Q: The target is a bacterial KTSC domain-containing protein: MHKYSTDGHLAGVSAYKIDGHSITVLFNEGWVYLYDEEKPGLHHVRKMQELAKQGSGLSTYISRYVRENYHRKWRQKSGQTTQYRPL

The starting design is a 90-residue minibinder: MSYPERFEFFADVAIEAPAKNLRNIERFGRSILEDVMELSPKRKRRVISDLKNLIKKYRRKLRRTKSPRKRRRIRRVIRTLKSYIRRLKQ

The predicted pose of the binder on its target:
């Protein structure tokens, strides 16, 4: 089963919010990921919080070390056309 | 994530993010509104109540905030949330 459309963390980061033991990330295209002490674990969350505050490296860290190990994700729809055409 | 959690996340990031990110953040906020507009009247009334509570939260934050730039962002968020309530009331 292929789930390419569920890999929102591969898009760029638009914003983040840091809370005690968690970080919530808004990726482009309306993807929102919650990372917490359960997934990917507090060590990763602390590092992600540090990188987010520094203003660089968060996206790279997620793509290399965290990938799909999130606690929750959802996609907020956009007003974009969803109709596809072959090349 | 519940609708009040989504609106709160929108507001919090709109206050703190660099200006270059505001277009995407505001698009995110509008898309939440569009989802809520499709809900039953009972569910819309609940969301309106939650938005009013969020506005109260950000009014308190405004009173405690000294930075002029951050104060402008908080006021912008409050205006946006009020406009969402207006649209939901029809």
């Amino acid at each position: 089963m292929h789930k390419y459309s569920t890999d929102g963390h591969l898009a760029g980061v638009s914003a983040y919010k840091i809370d005690g033991h968690s970080i919530t990330v808004l990726f482009n295209e309306g993807w929102v990921y919650l990372y917490d002490e359960e997934k990917p674990g507090l060590h990763h969350v602390r590092k992600m919080q540090e990188l987010a505050k520094q203003g660089s490296g968060l996206s790279t860290y997620i793509s290399r070390y965290v990938r799909e190990n999130y606690h929750r994700k959802w996609r907020q729809k956009s007003g974009q056309t969803t109709q596809y055409r072959p090349l | 994530m519940s609708y009040p959690e989504r609106f709160e996340f929108f507001a919090d990031v709109a206050i703190e993010a660099p200006a270059k990110n505001l277009r995407n953040i505001e698009r995110f906020g509008r898309s939440i509104l569009e989802d809520v507009m499709e809900l039953s009247p009972k569910r819309k009334r609940r969301v309106i109540s939650d938005l009013k509570n969020l506005i109260k939260k950000y009014r308190r934050k405004l009173r405690r905030t000294k930075s002029p730039r951050k104060r402008r962002r908080i006021r912008r968020v409050i205006r946006t949330l009020k406009s969402y309530i207006r649209r939901l009331k029809q």

Where do they meet?

A: Two binder helices lie against the target's strands and nearby loops. On the first, F9 rests on target K17, T24, L26 and V32, with R6, D12 and V13 also making contact. From the second, N21, N24 and I25 meet target S14 or A15, while F28, S31, I32 and D35 gather around target Q76. All structures and outcomes here are computed predictions, untested by experiment.

Q: With that design as the template, what does the binder swap V13L do?

A: V13 sits against target A15. The variant is expected to be a much weaker binder, and it has no reliable pose. Leucine branches farther from the backbone than valine, so its shape may fit poorly here.

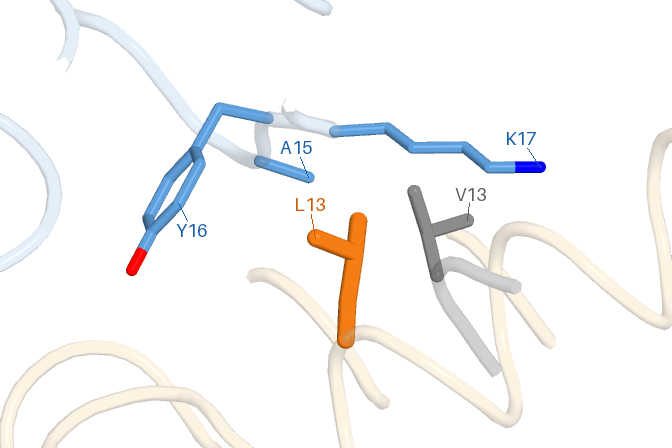
V13L beside target A15, Y16 and K17, with the old side chain gray, the new one orange and target residues blue. Each close-up shows one of several predicted models, with close polar atoms joined by dashes; the text goes by what most predictions agree on, which may be fewer bonds.

Q: What about F9H?

A: F9 spans target K17, T24, L26 and V32. With histidine, a far weaker binder is expected, and its placement is uncertain. A smaller, more polar ring probably covers this largely nonpolar patch badly.

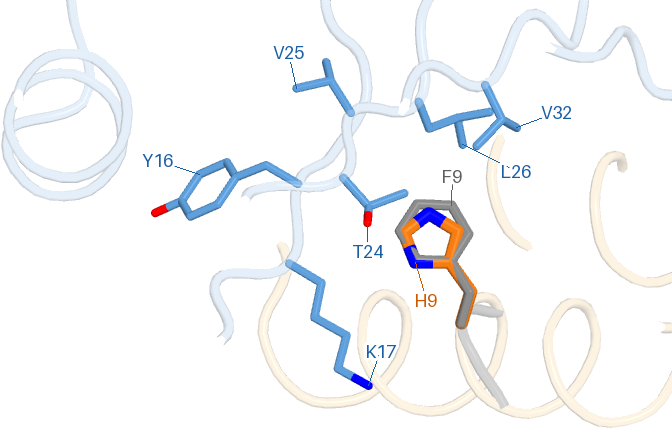
F9H laid onto the template's pose, with target K17, T24, L26 and V32.

Q: And F28V, on the second helix?

A: F28 lies against target L26, V32 and Q76. This variant is predicted to bind much more weakly. No dependable pose emerges, but valine is plausibly too short to replace the ring.

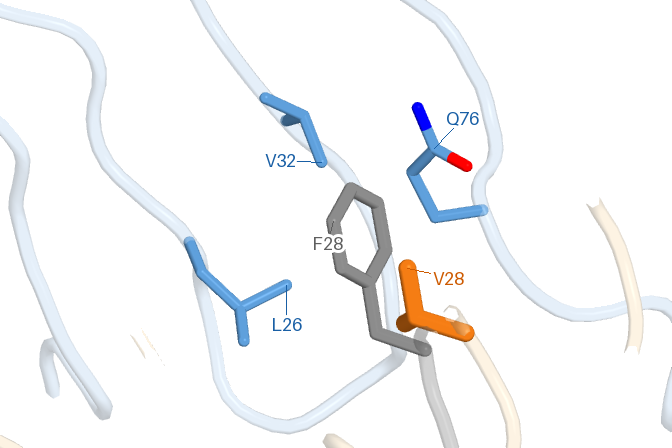
F28V with target L26, V32 and Q76.

Q: How does F28Y fare?

A: It adds a hydroxyl to the ring touching those same residues. The expectation is again a much weaker binder, with no settled pose. The hydroxyl may lack room or a hydrogen-bond partner.

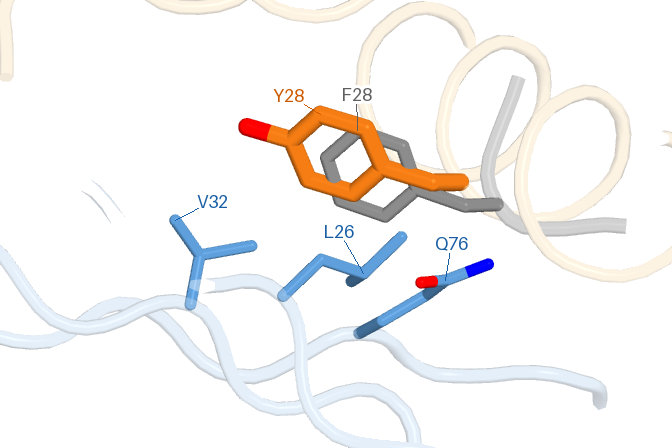
F28Y near target L26, V32 and Q76.

Q: And F28S?

A: Serine replaces that ring with a small polar group. Predicted binding is far weaker, and the binder cannot be placed with confidence. Losing the nonpolar cover over target L26 and V32 is a likely cause.

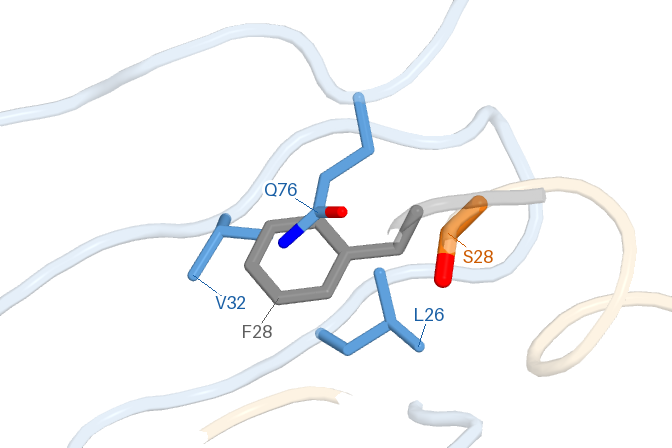
F28S alongside target L26, V32 and Q76.

Q: What happens with S31A?

A: S31 touches target Q76 and forms a backbone hydrogen bond with it. The variant is expected to be a stronger binder and becomes the template. Alanine keeps both contacts and also touches target S78. Its greater preference for helices may help too.

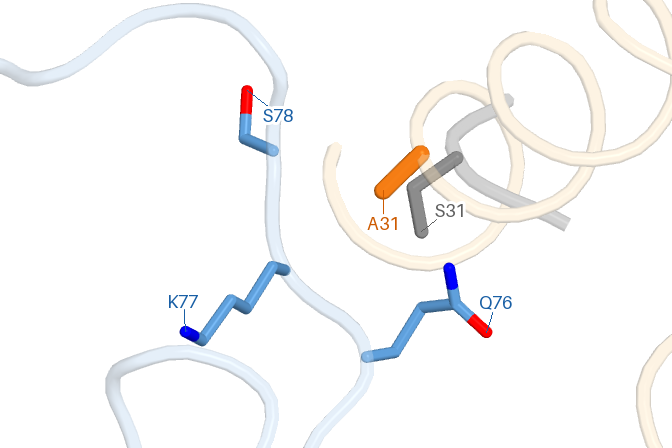
S31A with target Q76, K77 and S78.

Q: What if R6A and D12R are added together?

A: R6 hydrogen-bonds to target Q76, and D12 lies against target K17 in a salt bridge. The pair is expected to give a much weaker binder, without a trustworthy pose. Alanine cannot make that hydrogen bond, and arginine puts a positive charge near a lysine, so either or both could be responsible.

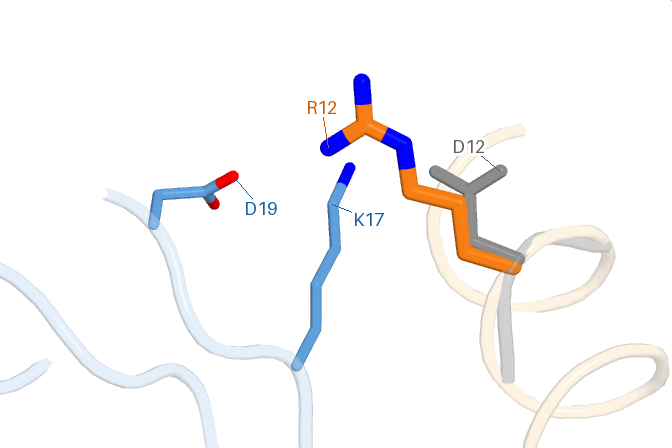
D12R laid onto the template's pose, near target K17 and D19.

Q: What does R6S do alone?

A: It shortens the side chain that reaches target Q76. A much weaker binder is predicted. Serine only grazes target W74 and Q76, and binder A31 and D35 lose their hydrogen bonds to Q76, although binder R27 gains one to the backbone of target N28. Bulk at position 6 may support the neighboring contacts.

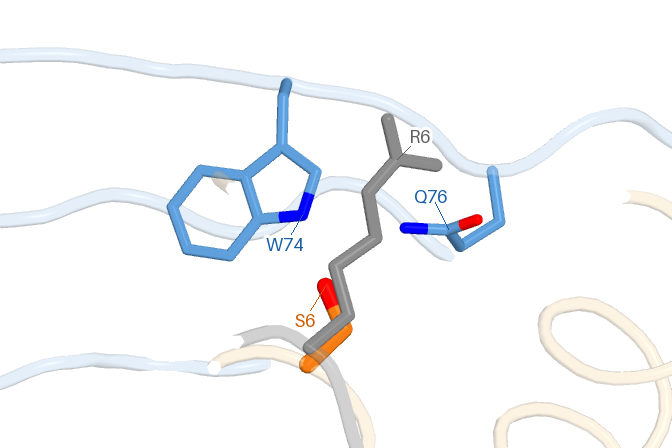
R6S beside target W74 and Q76.

Q: How about D35S?

A: D35 hydrogen-bonds to target Q76. This swap is expected to make a stronger binder, so it joins S31A in the template. Serine bonds to the same partner, and the contacts do not explain the gain, though a negative charge seems unnecessary here.

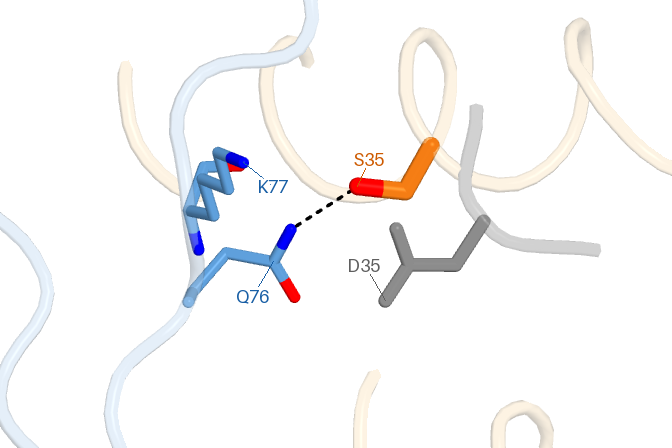
D35S with target Q76 and K77.

Q: And E38Y, farther along that helix?

A: E38 has no lasting contact with the target. The variant is predicted to be a weaker binder, even though tyrosine reaches target T81. The cause is unclear, but an added contact need not be an improvement.

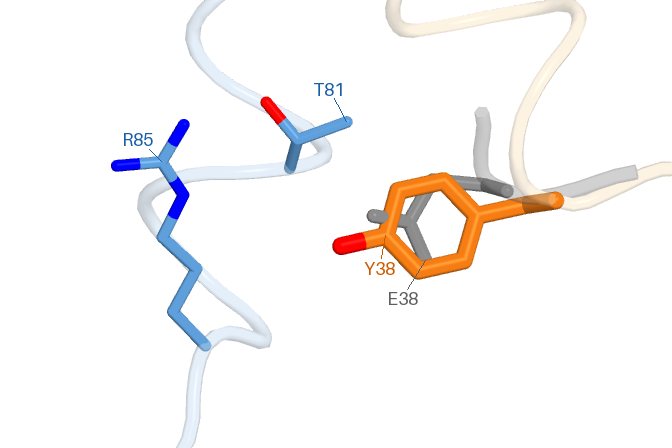
E38Y with target T81 and R85.

Q: What comes of I32L?

A: I32 rests against target Q76. With leucine, a weaker binder is expected. The contact remains, so the difference may lie in how the two shapes fit.

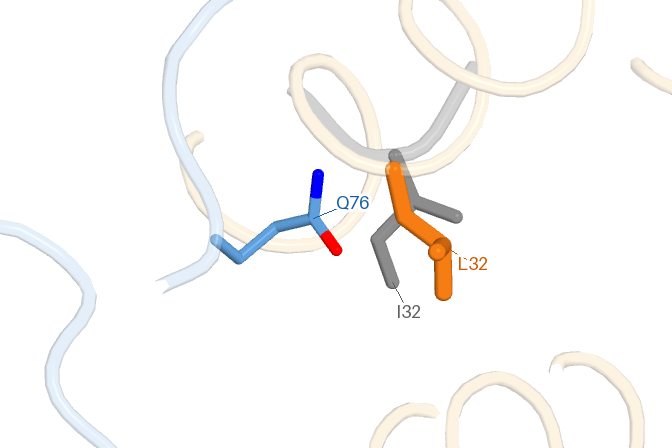
I32L next to target Q76.

Q: What about D12Y?

A: D12 touches target K17 and pairs with its charge. Predicted binding is about the same, and the template keeps aspartate. Tyrosine still lies against the lysine, and that packing may make up for the missing salt bridge.

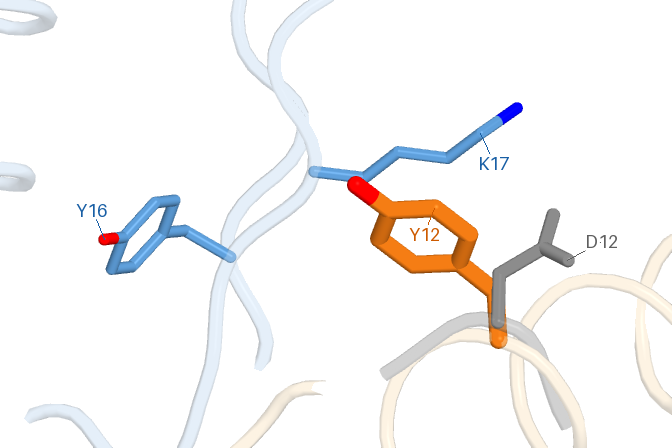
D12Y beside target Y16 and K17.

Q: And D12E combined with I32H?

A: D12 pairs with target K17, while I32 contacts target Q76. This variant is expected to be a far weaker binder and lacks a reliable pose. Glutamate preserves the charge, which makes the polar histidine a natural suspect, but neither swap is tested alone.

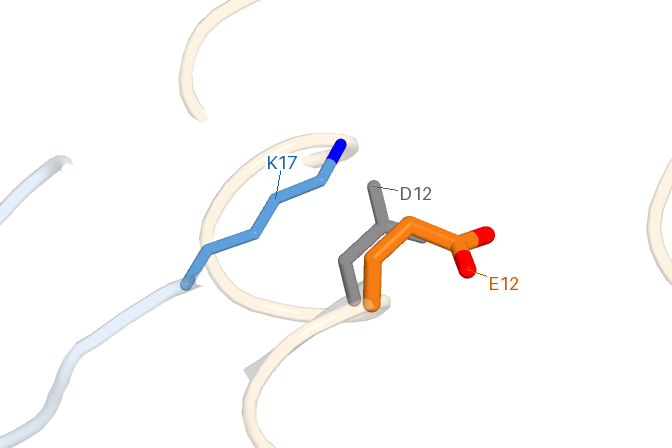
D12E laid onto the template's pose, with target K17.

Q: How does F9Y fare with I32V?

A: F9 covers the patch around target L26 and V32, and I32 meets target Q76. Much weaker binding is predicted, with no clear placement. The added hydroxyl, the shorter side chain at 32, or both may spoil the packing.

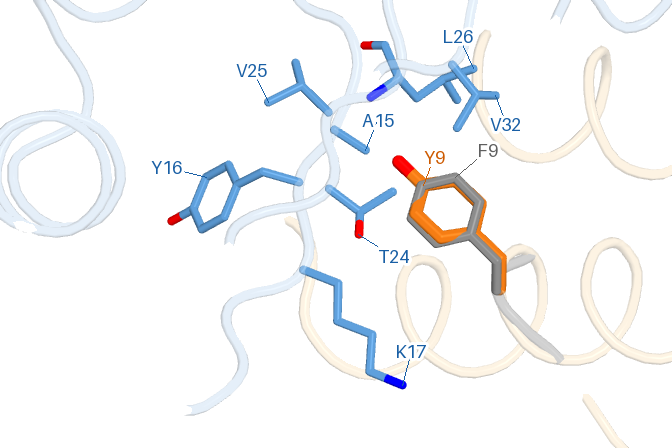
F9Y laid onto the template's pose, among target residues including K17, T24, L26 and V32.

Q: And F9Y with D12P?

A: Both original residues touch target K17, and F9 also covers target T24, L26 and V32. Again a much weaker binder is expected, and the pose is uncertain. Proline may disrupt the first helix, so tyrosine's own effect remains unknown.

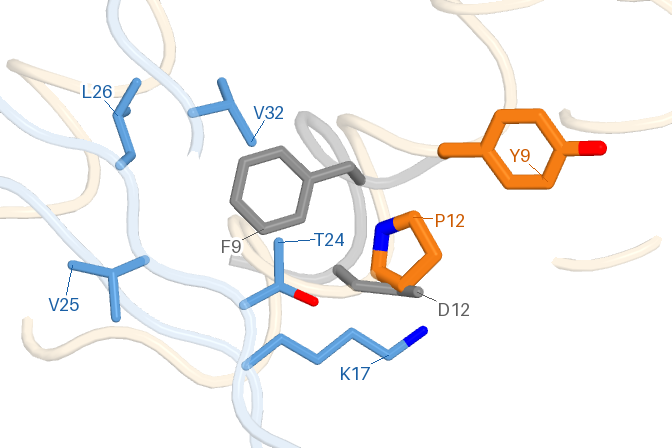
F9Y and D12P laid onto the template's pose, with target K17, T24, V25, L26 and V32.

Q: What do R6L and V13I do together?

A: In this template, R6 lies on target W74 and hydrogen-bonds to target Q76, while V13 touches target A15. The variant is expected to be a stronger binder, and both swaps are carried forward. L6 keeps the W74 contact, and I13 reaches target L26 as well as A15.

The pose also shifts. Binder M1 meets target V32 and binder E34 hydrogen-bonds to target Q76, while binder F28, I32 and S35 lose their contacts with Q76. Better nonpolar packing may explain the gain, though neither swap can be credited alone.

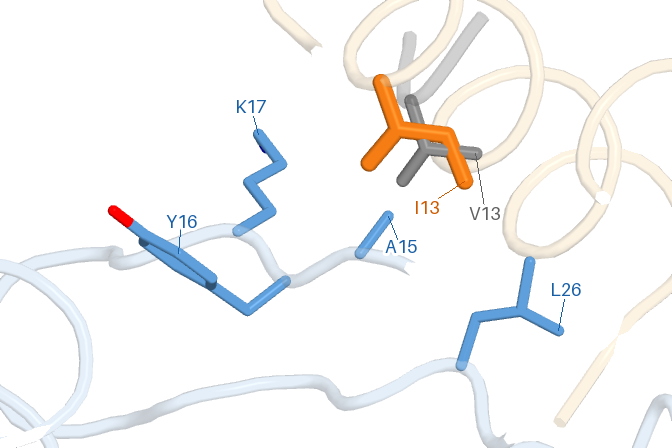
V13I with target A15, Y16, K17 and L26.

Q: What about Y3I with E5W?

A: Y3 has no steady partner on the target, whereas E5 now forms a salt bridge with target R72. A weaker binder is expected. I3 also makes no steady contact, W5 rests on target T24, and the pose moves, bringing binder M1 against target L34. Losing the salt bridge may outweigh the new packing, but Y3I could contribute.

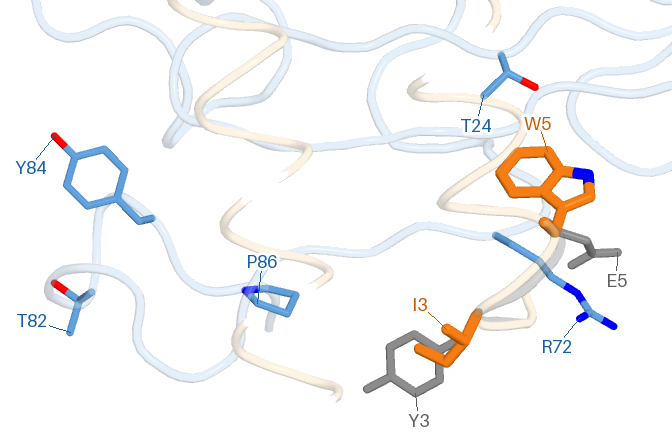
E5W and Y3I with target T24, R72, T82, Y84 and P86.

Q: And A31G?

A: A31 sits against target Q76, with a backbone hydrogen bond to it. Glycine is expected to make a much weaker binder. It only brushes target W74 and Q76, the pose shifts, and binder E34 loses its hydrogen bond to Q76. Removing the methyl group probably costs both packing and helix stability.

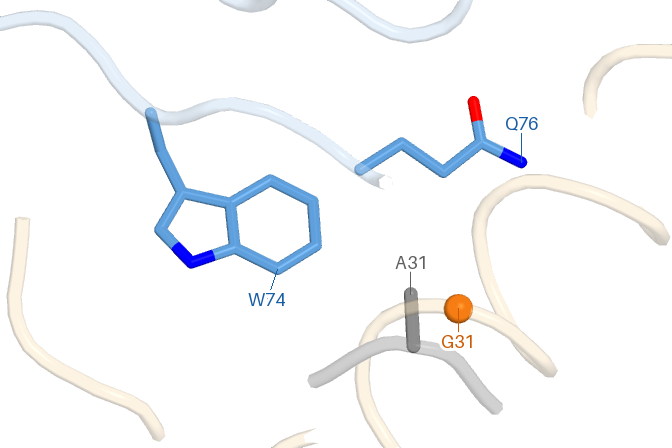
A31G near target W74 and Q76.

Q: Which design is best overall?

A: The one carrying R6L, V13I, S31A and D35S. It is expected to be a much stronger binder than the start, and its interface is modelled with confidence. Its sequence is: MSYPELFEFFADIAIEAPAKNLRNIERFGRAILESVMELSPKRKRRVISDLKNLIKKYRRKLRRTKSPRKRRRIRRVIRTLKSYIRRLKQ

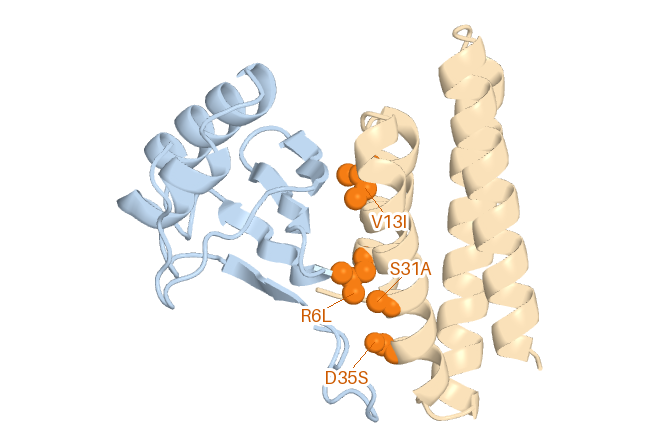
The whole final complex, with the target pale blue, the binder pale orange and side chains that differ from the start as orange spheres.

Q: What does this target want from a binder?

A: The predictions favor a nonpolar center, with phenylalanines at binder positions 9 and 28 covering target L26 and V32. Beside them, they favor leucine at 6 against target W74 together with isoleucine at 13 against target A15 and L26. Isoleucine, like valine, branches close to the backbone, a shape that seems to suit position 13.

Near target Q76, they favor alanine at 31, isoleucine at 32 and serine at 35, with A31 and E34 supplying the hydrogen bonds in the final pose. Other polar contacts line the edge: binder E5 with target R72, binder N24 with target S14, and binder D12 with target K17, although tyrosine does about as well at 12.

The predictions argue against histidine at 9, smaller or more polar residues at 28, leucine at 13 or 32, serine at 6, glycine at 31 and tyrosine at 38. Tyrosine at 9, arginine or proline at 12 and tryptophan at 5 also look risky, though each appears only alongside another swap.